# Side-chain preferences at the interface between a nanobody and a transcriptional regulator

The target is a transcriptional regulator, or possibly a single domain of one. Its site for the designed nanobody (VHH) consists of several helical segments and their adjoining loops. All complexes described here are computer models, and the binding outcomes are predicted from them rather than measured.

Target sequence: MFKTDAIKYFGNLTKLAEAAGVKLPSASAWGDLIPERRAARLDRVTNGALRYDPVLYQRHNDTRG

Starting nanobody sequence: EVQLVESGGGLVQPGGSLRLSCAASGFDFEQFDLSWVRQAPGKGLEWIGRIYYGDYTEYNPSLKSLVTISRDNSKNTLYLQMNSLRAEDTATYYCARVDYYGDEEPEGVEYLKYWGQGTTVTVSS

The predicted pose of the binder on its target:
């Protein structure tokens, strides 16, 4: 789940942080990808409108070359 | 692509002031935290401060009285105002984007992924 896509869905970073269950400074520190557990939460909260895609997170747990 | 380009460095006399700029592109500038870092010749990196979403700032306590960080989201530009400059402030100054990927709240550790090439400030009498 890309941070920019989630911001577009919620309208601003403040609303994204609330939906993700984090404080605003934590969400502002995020890079291009929302942390995986927060992405999964946002998928549930939005009823799949923001889809959690596990493929985006496989680079940390996968040794493919 | 994420790009950061510092400018405004140069030669300045002790006691002088200088404003550095960091032009950003390739990302939604307002939505990310940014930091200033410096490196004096032959020394390690020294963190100066960080600006958060909503323009809240945090500073290195030893530098807090000398520096001010701000940004103009309409121009995608980060600023560092430096006052009362001394020879010890001679360094290359970098801007960088914060990219935290953890599930926990950040604990004040810098997570700087994208860096500019730096701008050099020389303070000499």
């Amino acid at each position: 789940m890309f941070k920019t896509d989630a911001i577009k869905y919620f309208g601003n970073l403040t609303k994204l942080a609330e939906a993700a269950g984090v404080k605003l400074p934590s969400a502002s520190a995020w890079g291009d990808l929302i942390p995986e557990r927060r992405a999964a939460r946002l998928d549930r909260v939005t009823n799949g409108a923001l889809r959690y895609d596990p493929v985006l997170y496989q680079r940390h747990n996968d040794t493919r070359g | 692509e994420v790009q950061l380009v510092e400018s405004g460095g140069g030669l300045v006399q002790p006691g002088g002031s200088l404003r550095l700029s960091c032009a950003a592109s390739g990302f939604d500038f307002e939505q990310f935290d940014l930091s200033w870092v410096r490196q004096a010749p032959g020394k390690g990196l020294e963190w100066i401060g960080r600006i958060y979403y909503g323009d809240y700032t945090e500073y290195n306590p030893s530098l807090k009285s000398l520096v001010t960080i701000s940004r103009d989201n309409s121009k995608n530009t980060l600023y560092l105002q430096m006052n009362s400059l001394r020879a010890e402030d001679t360094a290359t100054y970098y801007c960088a984007r914060v990219d935290y990927y953890g599930d926990e709240e950040p604990e004040g550790v810098e997570y700087l992924k994208y860096w500019g090439q730096g701008t050099t400030v020389t303070v000499s009498s």

Residues are numbered sequentially along each chain, not by an antibody scheme. Each mutant is made from and compared with the reference, the best design up to that point, which is initially the starting nanobody.

## Contacts around target residues 24 to 38

The first mutant combines tyrosine 53 to valine in CDR2 with aspartate 103 to valine in CDR3. Tyr53 rests against target Leu13 and Leu24, while Asp103 grazes target Pro35, Arg37 and Arg38. The pair is predicted to impair binding severely, and the nanobody can no longer be placed reliably. Lost aromatic packing and lost charge near the arginines are both plausible causes, but this mutant cannot separate them.

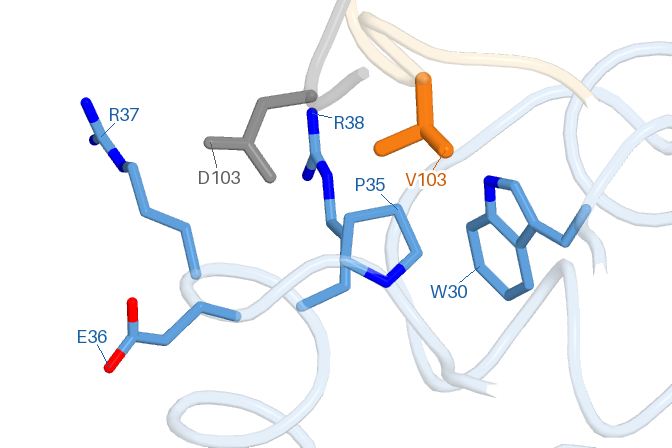
Aspartate 103 to valine, overlaid on the reference pose, with the old side chain in gray, the new one in orange, and target residues including Pro35, Arg37 and Arg38 in blue. These views use one predicted model apiece and draw its polar contacts as dashes; the text follows the consensus of the predictions, so the two can differ.

Valine 98 to glycine removes a CDR3 side chain that lies against target Ala29. The mutant is a far poorer predicted binder. Its model has no dependable binding orientation, probably because glycine gives up a small hydrophobic contact and loosens the base of the loop.

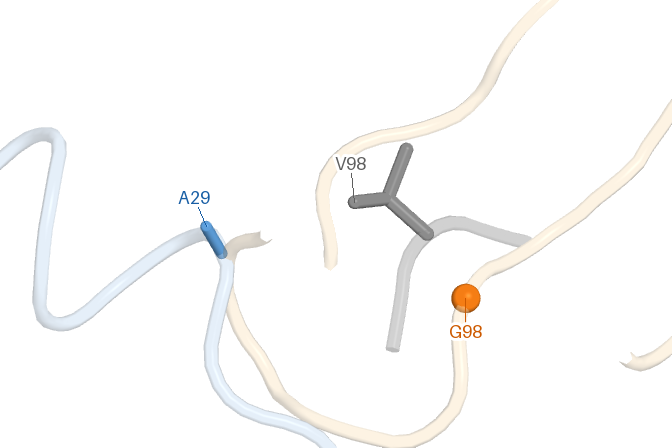
Valine 98 to glycine, overlaid on the reference pose beside target Ala29.

In CDR1, phenylalanine 32 to arginine replaces a ring that contacts target Lys3 and Gly31. This mutation is predicted to weaken binding. The arginine forms a salt bridge with target Asp32, and binder Tyr100 gains contact with target Trp30, but the ring's packing disappears, as does the backbone hydrogen bond from binder Gln31 to target Lys3. The new charge pair apparently does not repay those losses.

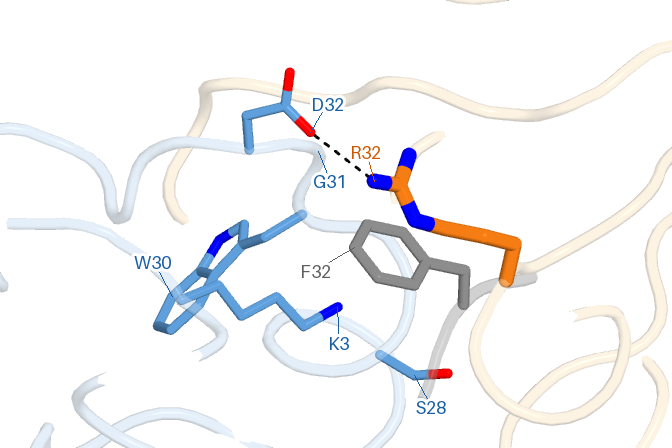
Phenylalanine 32 to arginine, with target Lys3, Gly31 and Asp32.

Aspartate 103 to leucine alters only the residue at the fringe of target Pro35, Arg37 and Arg38. It comes out far behind in the prediction, and the complex is too uncertain for contacts to be assigned. A hydrophobic side chain seems poorly suited to this charged patch, which may also explain part of the earlier result with valine.

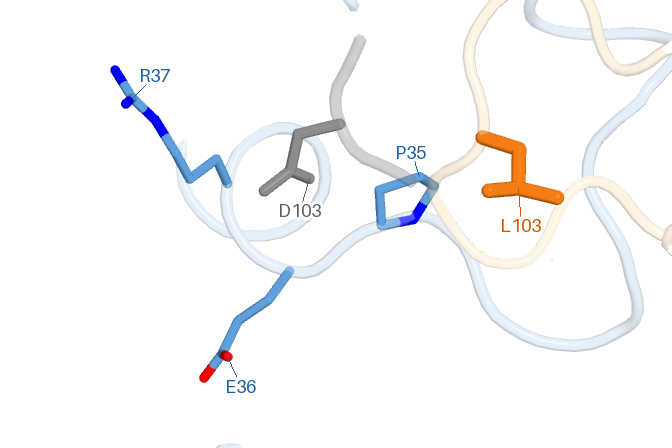
Aspartate 103 to leucine, overlaid on the reference pose near target Pro35, Glu36 and Arg37.

Aspartate 33 to serine shortens a CDR1 residue that touches target Ser28 and hydrogen-bonds both to it and to the backbone of target Ala29. The mutant is predicted to bind more tightly and becomes the reference. Ser33 concentrates its hydrogen bonds on target Ser28, including one between the two backbones, and binder Tyr100 gains contact with target Trp30. The smaller, neutral side chain probably lets the main chains approach while still offering a hydroxyl.

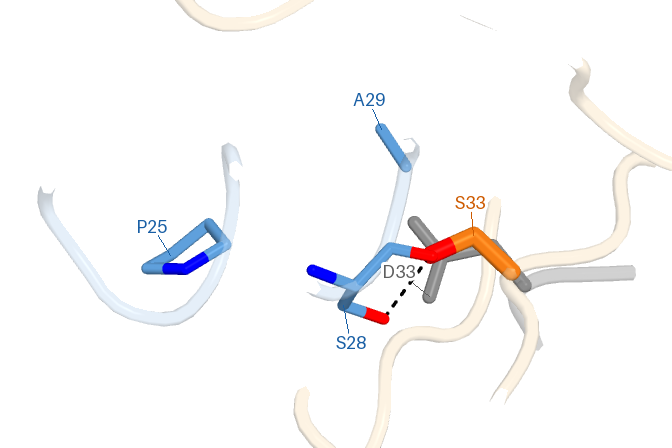
Aspartate 33 to serine, with target Pro25, Ser28 and Ala29.

Serine 33 to glycine is then paired with tyrosine 114 to phenylalanine. Ser33 makes the bonds just described, whereas Tyr114 only brushes target Asp32. Together the mutations are predicted to impair binding. Gly33 keeps only the bond between backbones and Phe114 has no persistent contact, although binder Tyr52 now reaches target Ala29. Loss of the serine hydroxyl is a likely cause, but a contribution from position 114 cannot be excluded.

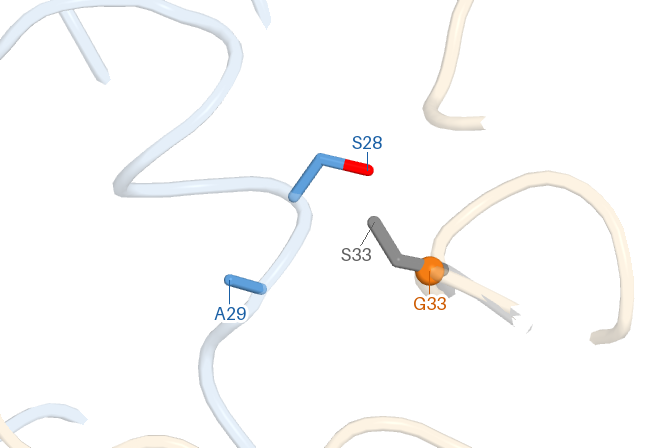
Serine 33 to glycine, with target Ser28 and Ala29.

## CDR3 and its neighbors along the target loop

Tyrosine 101 to aspartate replaces a ring that leans on target His60. The mutant comes out ahead in the prediction, so Asp101 is carried forward alongside Ser33. The aspartate makes only marginal contact with target Pro35, which does not explain the gain. Added negative charge may suit the region around target Arg37 and Arg38.

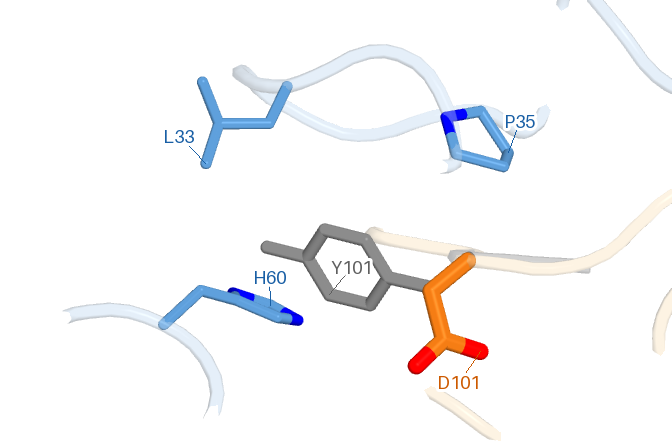
Tyrosine 101 to aspartate, with target Leu33, Pro35 and His60.

The next mutant carries tyrosine 52 to valine and aspartate 99 to glutamine. Tyr52 covers target Pro25 and Ser28, and Asp99 lies against target Gly31, near the like charge of target Asp32. This design is predicted to bind much more weakly. Gln99 retains the Gly31 contact, but Val52 scarcely reaches Ser28, and binder Tyr100 loses target Trp30. Any relief of charge repulsion appears to be outweighed, whether by the missing ring or by some structural role of Asp99.

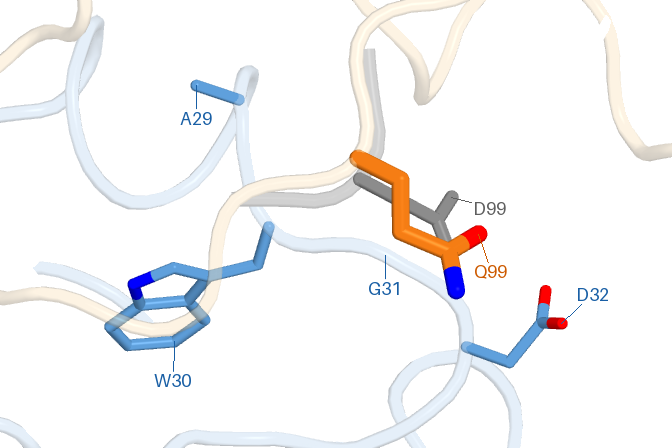
Aspartate 99 to glutamine, with target Ala29, Trp30, Gly31 and Asp32.

Phenylalanine 32 to leucine and serine 33 to isoleucine change adjacent CDR1 residues, the former in contact with target Lys3 and Gly31 and the latter bonded to target Ser28. The combination is predicted to weaken binding greatly, leaving no trustworthy arrangement of the chains. Isoleucine may crowd the close backbone approach, and leucine may be a poor substitute for a flat ring.

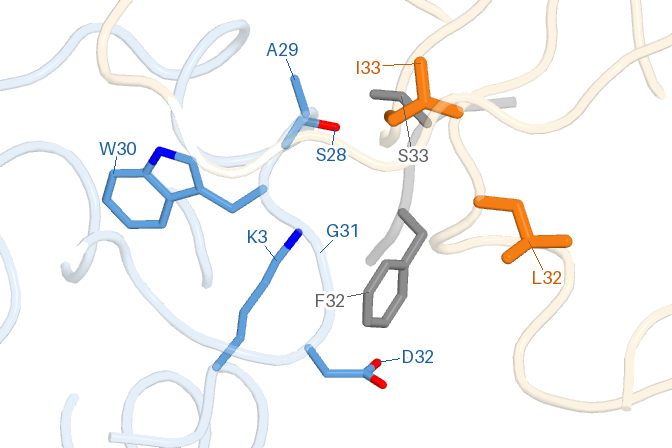
Phenylalanine 32 to leucine and serine 33 to isoleucine, with target Lys3, Ser28 and Gly31.

Glutamate 104 to aspartate is introduced with tyrosine 111 to glycine. Glu104 lightly touches target Ser26, and Tyr111 has no lasting contact with the target. The result is a better predicted binder, and both mutations enter the reference. Asp104 makes a backbone hydrogen bond to Ser26, while Gly111 still has no stable partner. Binder Tyr100 gives up its contact with target Trp30 and its backbone bond to target Gly31. CDR3 may be settling into a more favorable position, although neither mutation can be credited alone.

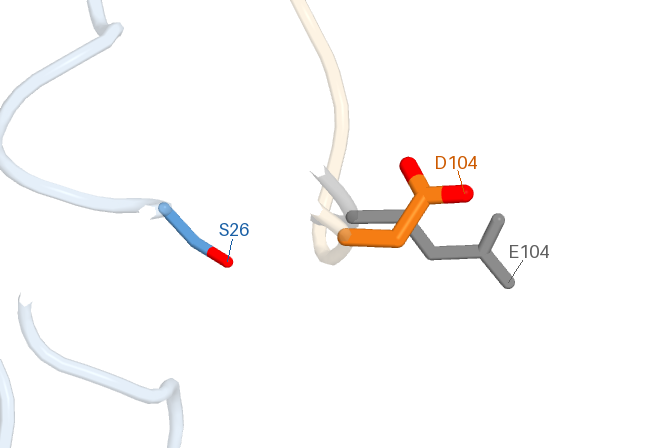
Glutamate 104 to aspartate, with target Ser26.

## CDR3 from the arginine patch to target Ala29

Aspartate 103 to serine is combined with tyrosine 114 to arginine. In the current reference, Asp103 forms salt bridges with target Arg37 and Arg38, lies against the latter, and makes a backbone hydrogen bond to target Ser26. Tyr114 skims target Asp32. Predicted binding is essentially unchanged, and the reference is retained. Ser103 keeps the backbone bond and hydrogen-bonds to Arg38, while Arg114 forms a salt bridge with Asp32. Either a small polar residue suffices at position 103, or the new salt bridge offsets those lost.

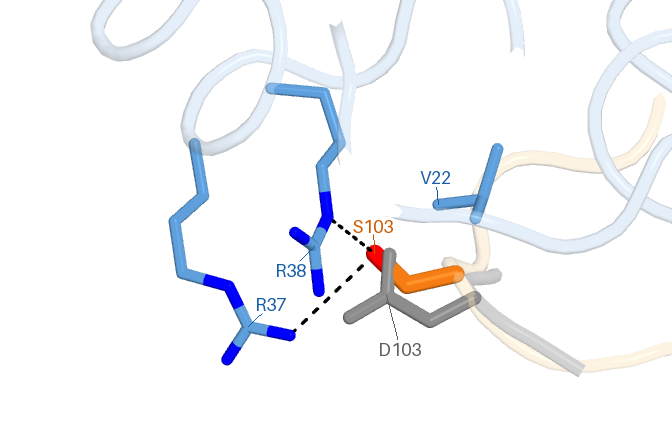
Aspartate 103 to serine, with target Val22, Arg37 and Arg38.

Glycine 102 to isoleucine adds a branched side chain where the binder backbone hydrogen-bonds to target Trp30. The mutant is predicted to bind more weakly. Ile102 has only glancing contact with target Trp30 and Pro35, and binder Asp103 and Asp104 both lose their backbone bonds to target Ser26. This spread to neighboring residues suggests that glycine permits a loop shape that isoleucine disfavors.

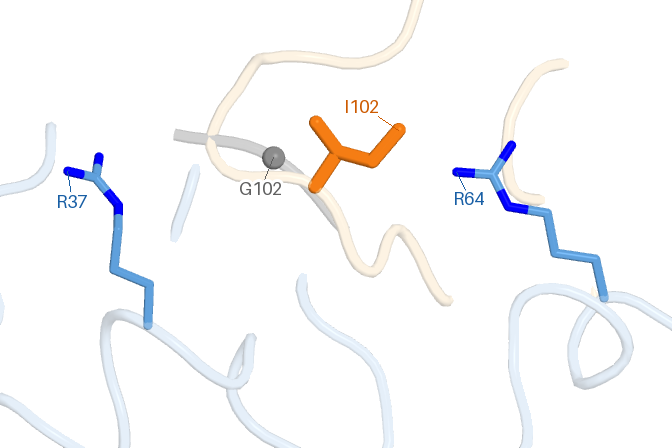
Glycine 102 to isoleucine, with target Arg37 and Arg64.

Valine 98 to tryptophan enlarges the side chain facing target Ala29. In the prediction it comes out far behind. Tryptophan still contacts Ala29, binder Ser33 and Glu105 gain hydrogen bonds to target Ala29 and Ser26 respectively, and binder Asp99 is no longer close to target Asp32. These contacts do not account for the outcome. Taken with the glycine mutant, however, the result suggests that position 98 needs a side chain near valine's size.

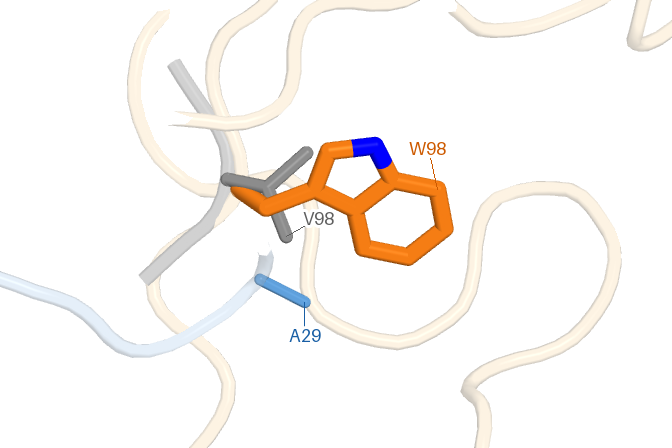
Valine 98 to tryptophan, with target Ala29.

## Packing contacts across the three CDRs

Phenylalanine 32 to leucine appears again, now with proline 106 to leucine. Phe32 sits against target Lys3 and Gly31, and Pro106 against target Ala29. The mutations are predicted to impair binding strongly, and the model yields no reliable placement. Losing proline's rigidity could disturb CDR3 while losing the ring disturbs CDR1. Because leucine 32 is never examined alone, its share remains uncertain.

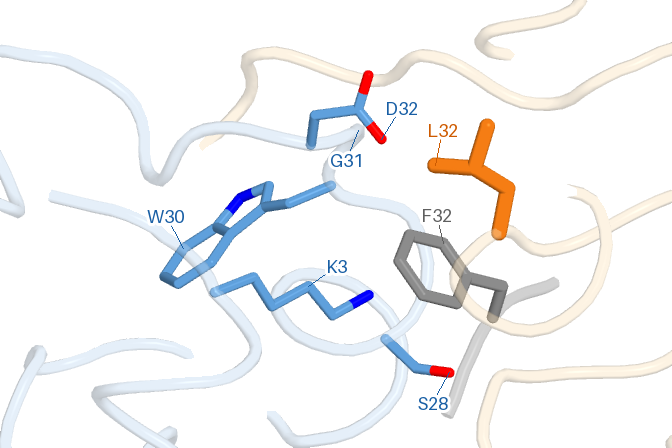
Phenylalanine 32 to leucine, with target Lys3, Trp30 and Gly31.

Aspartate 99 to threonine and aspartate 101 to glutamine remove two negative charges from CDR3. Asp99 adjoins target Gly31 near target Asp32, and Asp101 now rests on target Pro35. This mutant is a much poorer predicted binder. Thr99 preserves the Gly31 contact, whereas Gln101 only grazes target Leu33 and Pro35. The aspartates may support the loop's shape or its attraction to the basic patch, though their roles are not separated.

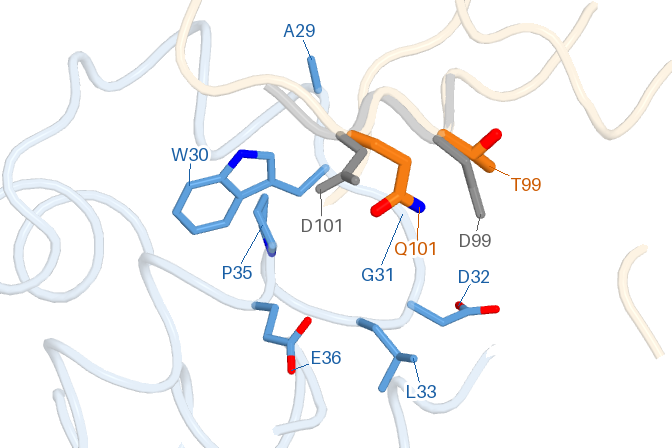
Aspartate 99 to threonine and aspartate 101 to glutamine, with target Gly31, Asp32, Leu33 and Pro35.

Glutamine 31 to tyrosine is paired with tyrosine 52 to leucine. Gln31 touches target Ile7 and makes a backbone hydrogen bond to target Lys3, while Tyr52 spans target Pro25 and Ser28. The pair is predicted to weaken binding. Tyr31 reproduces the glutamine's contacts, but Leu52 keeps only Pro25. Reduced coverage at position 52 would agree with the earlier valine mutant, although neither design isolates that position.

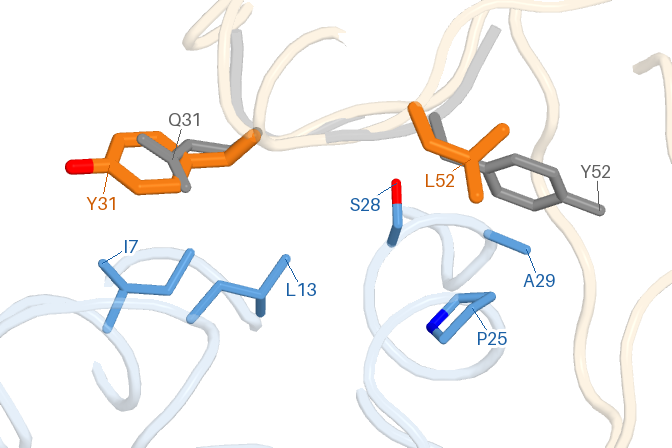
Glutamine 31 to tyrosine and tyrosine 52 to leucine, with target Ile7, Pro25 and Ser28.

Tyrosine 53 to proline changes a residue that lies against target Leu13 and Leu24 and, in this reference, makes a backbone hydrogen bond to target Ser28. The mutant is predicted to bind far more weakly. Proline touches Leu13 and Ser28 but loses Leu24 and the backbone bond, and binder Ser33 also loses a hydrogen bond to Ser28. The likely reason is that proline has neither the reach of an aromatic ring nor an amide hydrogen to donate.

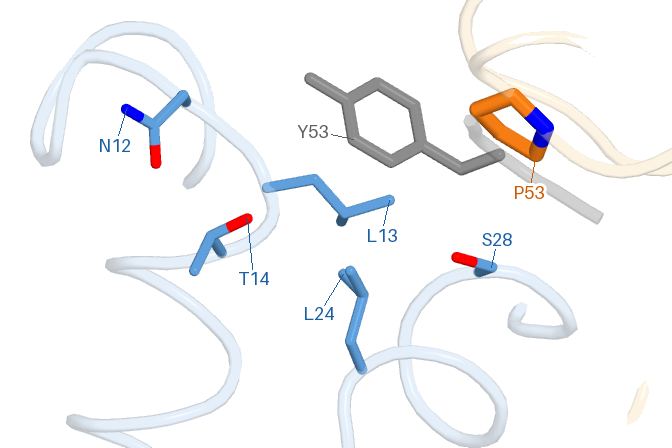
Tyrosine 53 to proline, with target Leu13, Leu24 and Ser28.

## The interface as a whole

The best design carries aspartate 33 to serine, tyrosine 101 to aspartate, glutamate 104 to aspartate and tyrosine 111 to glycine. It is predicted to bind far more tightly than the starting nanobody, and its interface is modeled with confidence.

Final nanobody sequence: EVQLVESGGGLVQPGGSLRLSCAASGFDFEQFSLSWVRQAPGKGLEWIGRIYYGDYTEYNPSLKSLVTISRDNSKNTLYLQMNSLRAEDTATYYCARVDYDGDDEPEGVEGLKYWGQGTTVTVSS

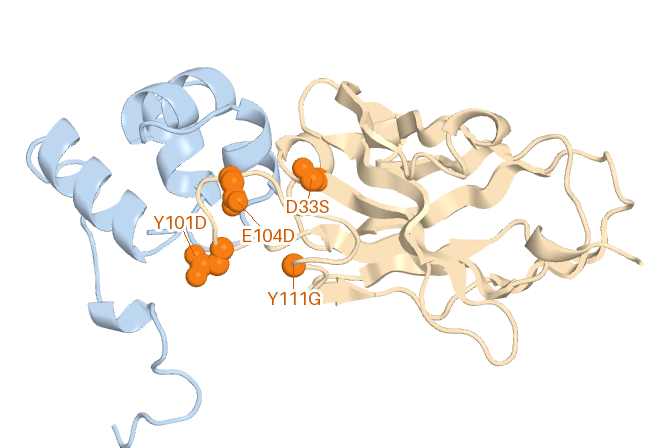
The final complex, with the target in pale blue, the nanobody in pale orange, and side chains that differ from the start as orange spheres.

The predictions favor a binder that combines close backbone hydrogen bonding along target Ser26 to Trp30 with aromatic packing around it. In CDR1 and CDR2, this means Phe32 against target Lys3 and Gly31, Tyr53 against target Leu13 and Leu24, and probably Tyr52 over target Pro25 and Ser28. Among these rings, the small hydroxyl-bearing Ser33 is the preferred partner for target Ser28.

In CDR3, the favored design retains the salt bridge from Arg97 to target Asp32, a compact Val98 against target Ala29, and Gly102 within an acidic stretch. Aspartate is preferred to tyrosine at position 101, and position 103 is best kept polar beside target Arg37 and Arg38. Support for binder Asp99, Asp104, Pro106 and Gly111 comes only from paired mutations.

The predictions disfavor replacing the aromatic rings at binder positions 32, 52 and 53, making position 98 much smaller or larger, adding bulk at 102, or placing a hydrophobic residue at 103. They also give little reason to trade established packing or backbone bonds for an extra salt bridge.